Side-chain substitutions in a minibinder against a Flectobacillus LytTR-type protein

The target was an HTH LytTR-type domain-containing protein from Flectobacillus, possibly a single domain of it. Its binding site consisted mainly of β-strands, with adjoining loops and one helical residue.

Target sequence: MLTFKYPMPSVKANQSSIFCIDKEYFSSDQIVSLIADGNYSSIHLANGKVYISARTLKKYDLILSNLGFIRIHKSSIINPNYVVACPVPEVKLSNGQTLAVSRRKISEVRRRFR

Starting sequence of the 80-residue minibinder: SELDNFLSKAFSPRFKEQIKERLRRYLAELRADPNVPPPRHIVVPESASAAEKRFARFVLRLLRRGGAEEFAREVIRRLN

Predicted complex (target, then binder):
């Protein structure tokens, strides 16, 4: 299982969780965004790595929602720590991505990022 | 075949090497433990094209069907 269940303690209760992909460990803090394409997800890391994952965005949403990640669209989860601008109905991320916000999420996203 | 159709595309050497590297690691893992599951993830270059990303997904999909070891060897051979 690549997605790390809580058997390895994250450092503090108010900090990120640890992920293991292909025996590499990284913090959820290093994840910028997750993008769906059908049943596959692209995981975009802050260091520029992109993992193509055979796990659905719904699965990642279940794991990441408790860590402050936001499902802004049926096809997109973002880490708010990487938002550089939020000209709704879009968000702009520090890695250069511009992602659409679904209509149902616009009010929540606007409140979160002013 | 579907593999032949993908391989008619021009893939970058960096993309090919990332695919081959992951598959070689999987084959090595199988030698140590025949019950190791196939990869669920594969790294691609940040610059990977849409066609390259579709190929990576295709590889992940086919590895989860039976015959994953044989398929992995065939992909490595074809990308050489």
């Amino acid at each position: 299982m690549l997605t790390f269940k809580y058997p390895m303690p994250s450092v503090k209760a108010n900090q990120s969780s640890i992920f293991c992909i292909d025996k590499e460990y990284f913090s959820s803090d290093q994840i910028v965004s997750l993008i769906a394409d059908g049943n596959y997800s692209s995981i975009h890391l802050a260091n520029g790595k992109v993992y193509i994952s055979a796990r659905t965005l719904k699965k990642y949403d279940l794991i990441l929602s408790n860590l402050g990640f936001i499902r802004i669209h049926k096809s997109s989860i973002i880490n708010p720590n990487y938002v550089v601008a939020c000209p709704v109905p879009e968000v702009k991320l520090s890695n250069g991505q511009t992602l659409a916000v679904s209509r149902r999420k616009i009010s929540e996203v606007r409140r979160r990022f002013r | 075949s579907e593999l032949d159709n993908f391989l008619s595309k021009a893939f970058s050497p960096r993309f090919k090497e990332q695919i081959k590297e992951r598959l070689r690691r999987y084959l090595a893992e199988l030698r140590a433990d025949p019950n190791v599951p196939p990869p669920r993830h594969i790294v691609v270059p940040e610059s990977a094209s849409a066609a390259e990303k579709r190929f990576a997904r295709f590889v992940l999909r086919l590895l989860r069907r039976g015959g994953a070891e044989e398929f992995a060897r065939e992909v490595i051979r074809r990308l050489n």

All structures and binding outcomes described here were computed predictions, and none was measured experimentally.

In the starting model, a binder strand and the loop before it formed backbone hydrogen bonds with target Val50, Ile52 and Ala54. The binder's second helix faced target Asp22 and Lys23, while its third helix lay against target Asp37, Tyr40 and Ile52. Every substitution was made in the binder, and each variant was built on and compared with the baseline, meaning the best design up to that point.

Arg22Ala removed a side chain in the second helix that lay against target Asp22 and formed a salt bridge with it. The variant ranked lower. It could not be placed reliably on the target, so the cause remained uncertain, although a positive charge may have been useful near this acidic patch.

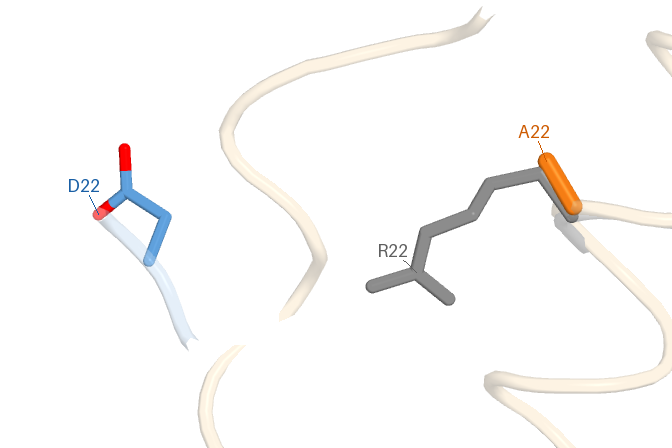
Arg22Ala beside target Asp22, with the old side chain in gray, the new one in orange and the target residue in blue. Dashes in these pictures mark polar contacts in a single prediction; only those that persist from model to model count as bonds in the text.

Leu60Ile altered a third-helix residue that rested on target Tyr40 and Ile52. The result was a predicted loss, again without a dependable model of the complex. Isoleucine branches closer to the backbone than leucine and may have suited the helix or this hydrophobic surface less well.

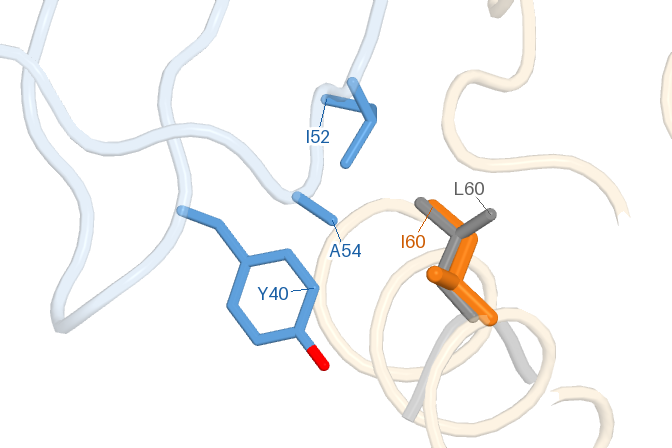
Leu60Ile with target Tyr40, Ile52 and Ala54.

Val44Ile and Pro45Asp were made together in the binder strand. Val44 had shared a backbone hydrogen bond with target Val50 and touched both it and Ile52, whereas Pro45 had no consistent partner. The pair ranked higher and became the baseline. Ile44 kept the backbone bond and the Ile52 contact, Asp45 grazed target Gly48 and Val50, and binder Glu46 gained hydrogen bonds to target His44 and the Gly48 backbone. Replacing proline may have let the strand pairing extend, but neither substitution was tested alone.

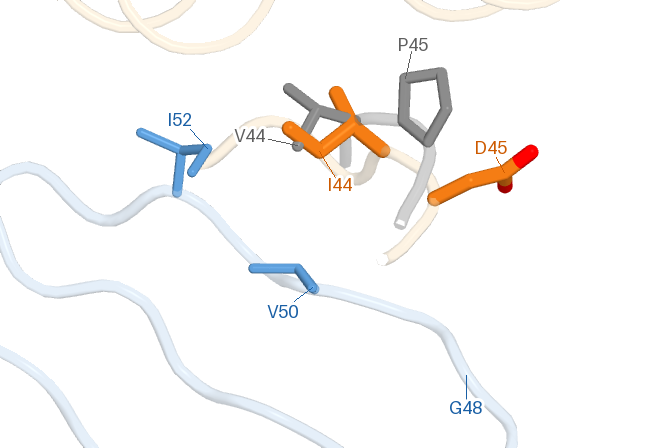
Val44Ile and Pro45Asp with target Gly48, Val50 and Ile52.

His41Gln replaced a strand residue that contacted target Ile21 and Ser53 and hydrogen-bonded to Ser53 and Tyr60. This variant was expected to be a weaker binder. Glutamine lay against target Ile21, Asp22, Tyr51 and Ser53, but its hydrogen bonds went to Asp22 and the Ile21 backbone. On this baseline, the new bonds apparently did not make up for the old ones.

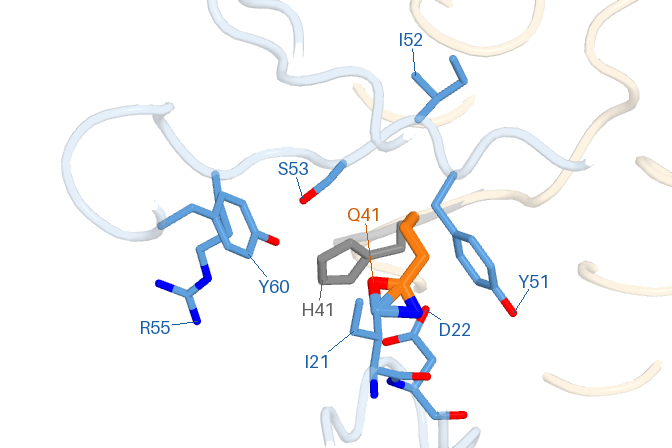
His41Gln among target Ile21, Asp22, Tyr51, Ser53 and Tyr60.

Lys53Arg exchanged basic residues at a third-helix position with no persistent target contact. The ranking was essentially unchanged, and lysine was retained. Arginine only brushed target His44, Val50 and Ile52, probably too lightly to matter.

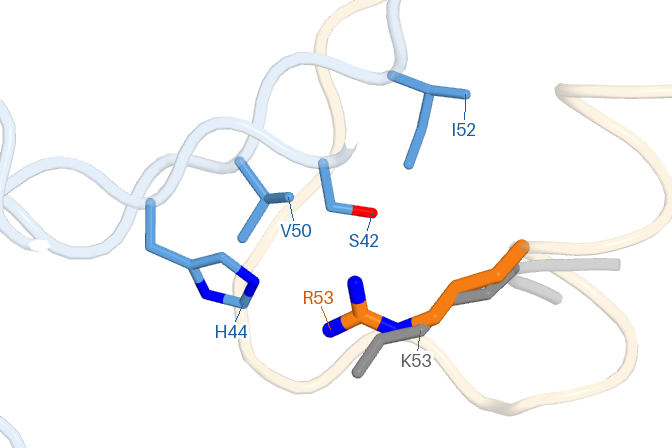
Lys53Arg near target Ser42, His44, Val50 and Ile52.

Arg22Pro and Glu29Leu changed second-helix residues that formed salt bridges with target Asp22 and Lys23, respectively. Together they ranked lower. Neither new residue held a contact, and binder His41 lost its interactions with target Ile21 and Ser53. Proline may have distorted the helix, though that could not be separated from the removal of the charges.

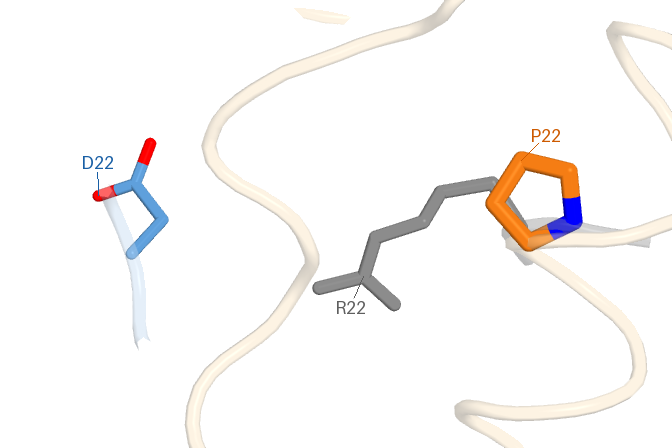
Arg22Pro beside target Asp22.

Arg57His modified the third helix where arginine formed a salt bridge with target Asp37 and leaned on Tyr40. A predicted loss followed. Histidine still touched target Tyr40 and hydrogen-bonded to the Asn39 backbone, but the Asp37 bridge disappeared, as did those made by binder Arg22 and Glu29. The shorter, mostly neutral side chain was probably a poor partner for aspartate.

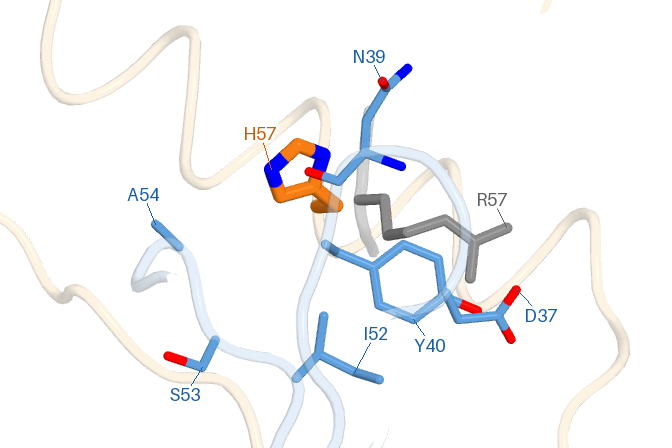
Arg57His with target Asp37, Asn39 and Tyr40.

Arg40Lys and Glu46Ser flanked the binder strand. Arg40 had bonded through its backbone to target Ala54, close to the like-charged Arg55, while Glu46 had hydrogen-bonded to target His44 and Gly48 and touched Val50. The combination was expected to bind more weakly. Both backbone pairings survived and the close approach to target Arg55 was relieved, but serine bonded to the Gly48 backbone and no longer to His44. That lost bond was a plausible cause, although lysine may have contributed.

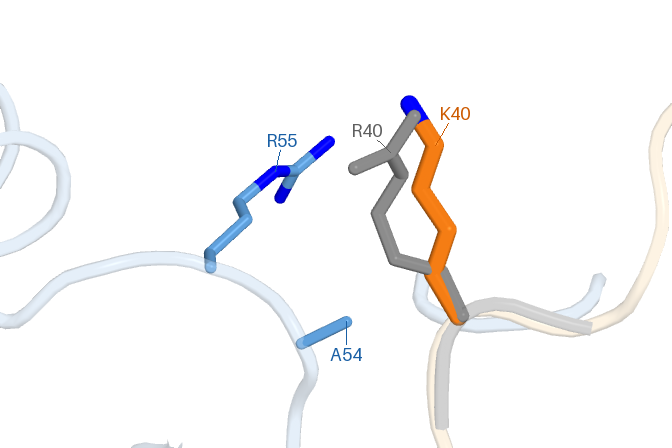
Arg40Lys beside target Ala54 and Arg55.

Arg31Glu reversed the charge of a second-helix residue that made no sustained contact with the target. It produced a large predicted gain and was carried forward. Glu31 also stayed off the interface, but contacts shifted elsewhere: binder Arg25 formed a salt bridge with target Glu24, binder Arg40 settled against target Asp22, and binder Arg22 and Glu29 lost their bridges. The effect may have been indirect, through charge balance or helix placement, and the contacts did not explain its size.

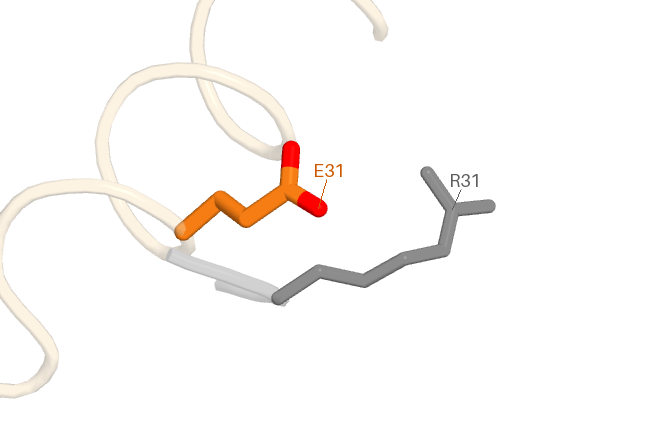
Arg31Glu, with no target residue close enough to be drawn.

His41Gln was next made on this baseline, where histidine nestled among target Ile21, Asp22, Glu24, Phe26, Tyr51 and Ser53 and hydrogen-bonded to Ser53 and Tyr60. The variant ranked far lower. Glutamine kept only the packing against target Ile21 and Ser53, and binder Arg25 lost its bridge to target Glu24. In this setting, the flexible amide seemed to fill the pocket less well than the ring, with no hydrogen bonds to compensate.

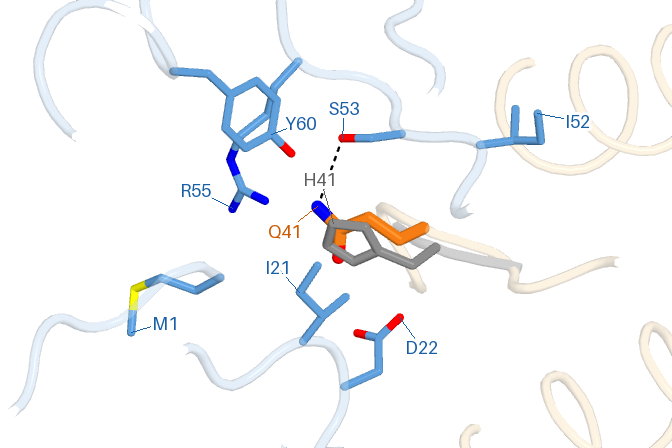
His41Gln with target Ile21, Asp22, Ser53 and Tyr60.

Glu46Ile placed a hydrophobic side chain where glutamate had touched and hydrogen-bonded to target His44 and Gly48. The predicted loss was large. Isoleucine preserved the backbone bond to target Gly48 and lay against Val50, but made no contact with His44. Serine had also given up the bond to that histidine, suggesting that this position needed a polar group with enough reach.

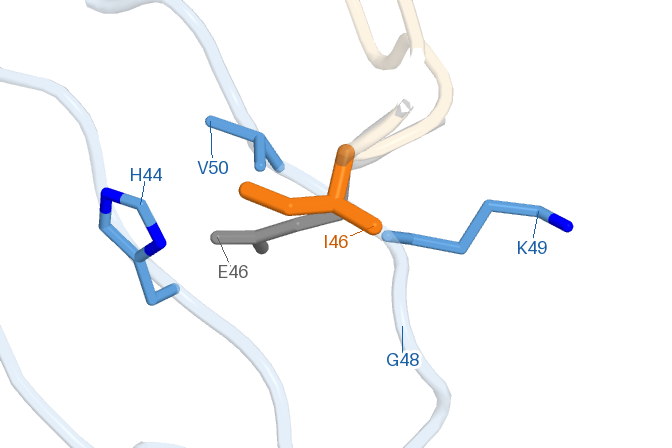
Glu46Ile with target His44, Gly48, Lys49 and Val50.

Pro37Ala, at a loop residue that skimmed target Lys23, was combined with His41Val in the pocket around target Ser53. This variant ranked lower. Ala37 had no regular partner, and Val41 touched target Ile21, Asp22, Tyr51 and Ser53 without reaching Glu24 or Phe26. Valine's inability to form side-chain hydrogen bonds may have mattered, as may a looser loop.

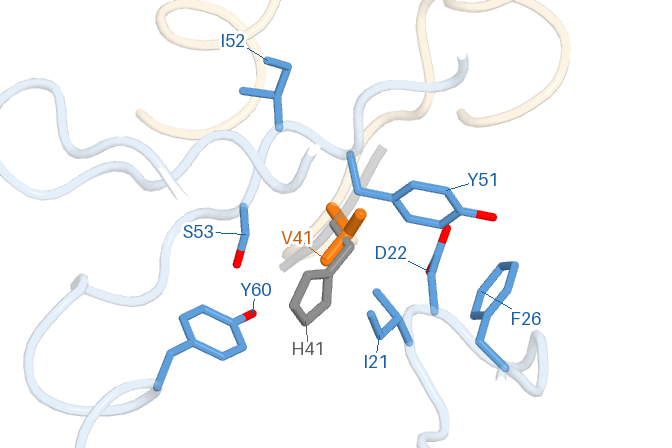
His41Val among target Ile21, Asp22, Phe26, Tyr51, Ser53 and Tyr60.

Arg40Phe and Arg61Met replaced two binder arginines. Arg40 had contacted target Asp22, Ala54 and Arg55, with a salt bridge to Asp22 and hydrogen bonds to Ala54, whereas Arg61 had only grazed target Tyr40. The variant was expected to be a much weaker binder, and no reliable bound arrangement emerged. Losing the polar contacts at position 40 was a reasonable but unconfirmed explanation.

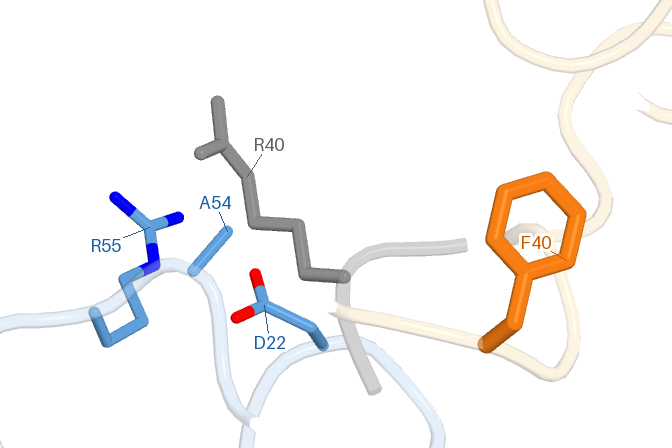
Arg40Phe, laid onto the earlier design's pose, with target Asp22, Ala54 and Arg55.

Ala56Val enlarged a third-helix residue that scarcely reached target Ile52. It ranked higher and joined the baseline. Valine packed against that isoleucine, so its added methyl groups probably filled a small hydrophobic gap.

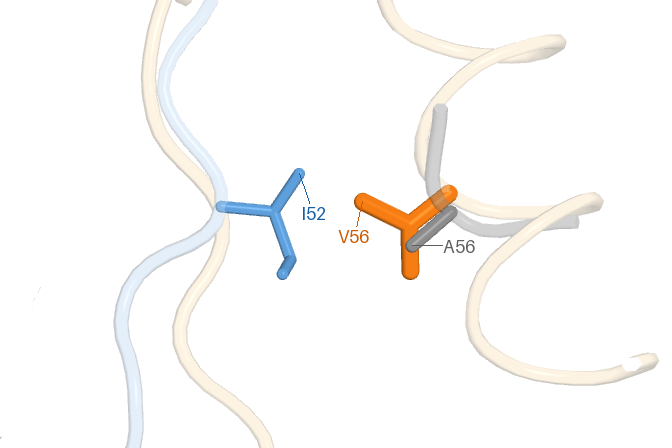
Ala56Val beside target Ile52.

Arg61Pro changed a residue of the same helix that lay at the fringe of target Tyr40. A large predicted loss resulted. Although proline rested on that tyrosine, binder His41 lost contact with target Ile21 and Asp22, and binder Arg40 lost its side-chain bond to target Ala54. Proline lacks the amide hydrogen needed for helical bonding and may have disturbed the helix enough to shift distant contacts.

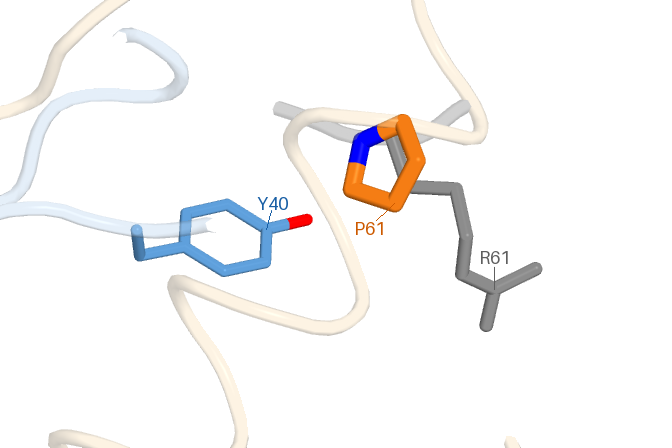
Arg61Pro beside target Tyr40.

Arg25Trp and Arg57Leu replaced arginines that formed salt bridges with target Glu24 and Asp37, respectively, the latter arginine also contacting target Tyr40. The pair ranked far lower. Trp25 found no lasting contact, while Leu57 lay against target Tyr40 and Ile52. Hydrophobic packing apparently could not replace the charge pairing, though each substitution's share was unknown.

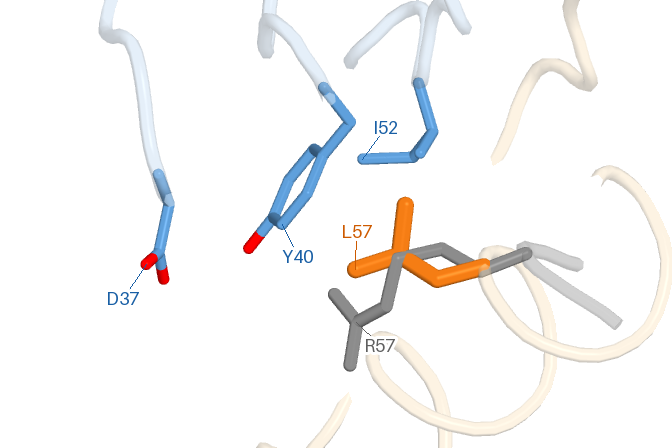
Arg57Leu with target Asp37, Tyr40 and Ile52.

His41Gln was also made on the baseline carrying Val56, where histidine occupied the same pocket and still bonded to target Ser53 and Tyr60. Predicted binding was about the same, and histidine was kept. Glutamine hydrogen-bonded to the backbone of target Ile21 and Asp22 and touched Glu24, Tyr51 and Ser53. These alternative interactions may have compensated here, but the contacts did not clearly explain why similar ones had fallen short earlier.

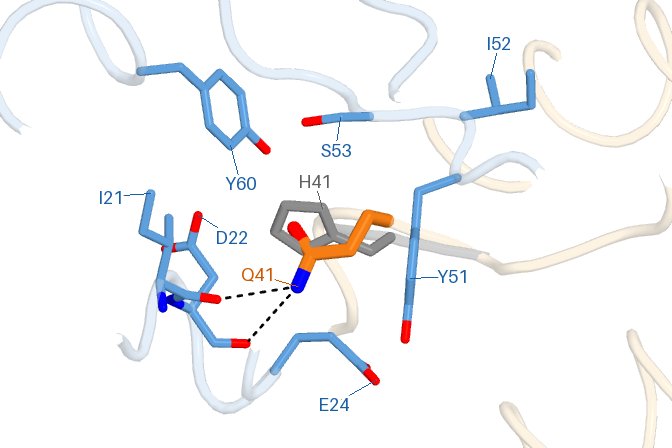
His41Gln among target Ile21, Asp22, Glu24, Tyr51, Ser53 and Tyr60.

The best design overall carried Arg31Glu, Val44Ile, Pro45Asp and Ala56Val. It ranked far higher than the starting design, and its interface was predicted with confidence.

Final sequence: SELDNFLSKAFSPRFKEQIKERLRRYLAELEADPNVPPPRHIVIDESASAAEKRFVRFVLRLLRRGGAEEFAREVIRRLN

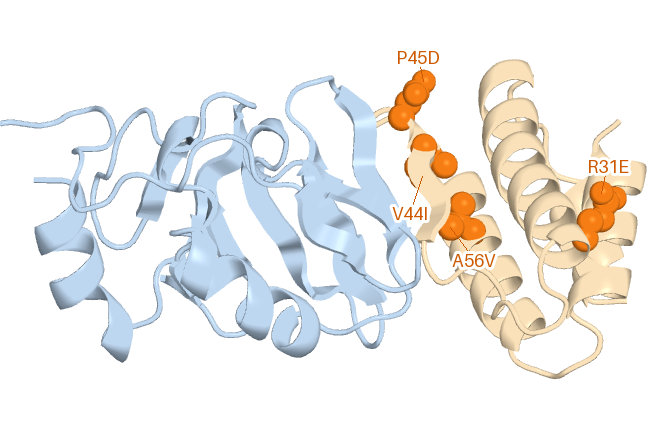
The final complex, with the target in pale blue, the binder in pale orange and the side chains that differ from the start as orange spheres.

Taken together, the predictions favored a binder whose residues 40 to 46 paired through the backbone with target Ala54, Ile52, Val50 and Gly48. Within this binder segment, they favored Ile44 and Asp45 as a pair, and glutamate at 46 to reach target His44. Histidine was the most dependable choice at 41, bonding to target Ser53 and Tyr60, and glutamine matched it on only one baseline. In the binder's third helix, the preferred residues were hydrophobic Val56 and Leu60 over target Ile52 and Tyr40, and basic Arg57 opposite target Asp37. Binder arginines at 22, 25 and 40 faced the acidic target Asp22 and Glu24, although the evidence for 25 and 40 came only from paired substitutions. Away from the interface, glutamate was strongly favored over arginine at binder position 31. The predictions disfavored proline in the contacting helices, isoleucine at binder position 60, and hydrophobic replacements for the charged residues that met the target's polar groups.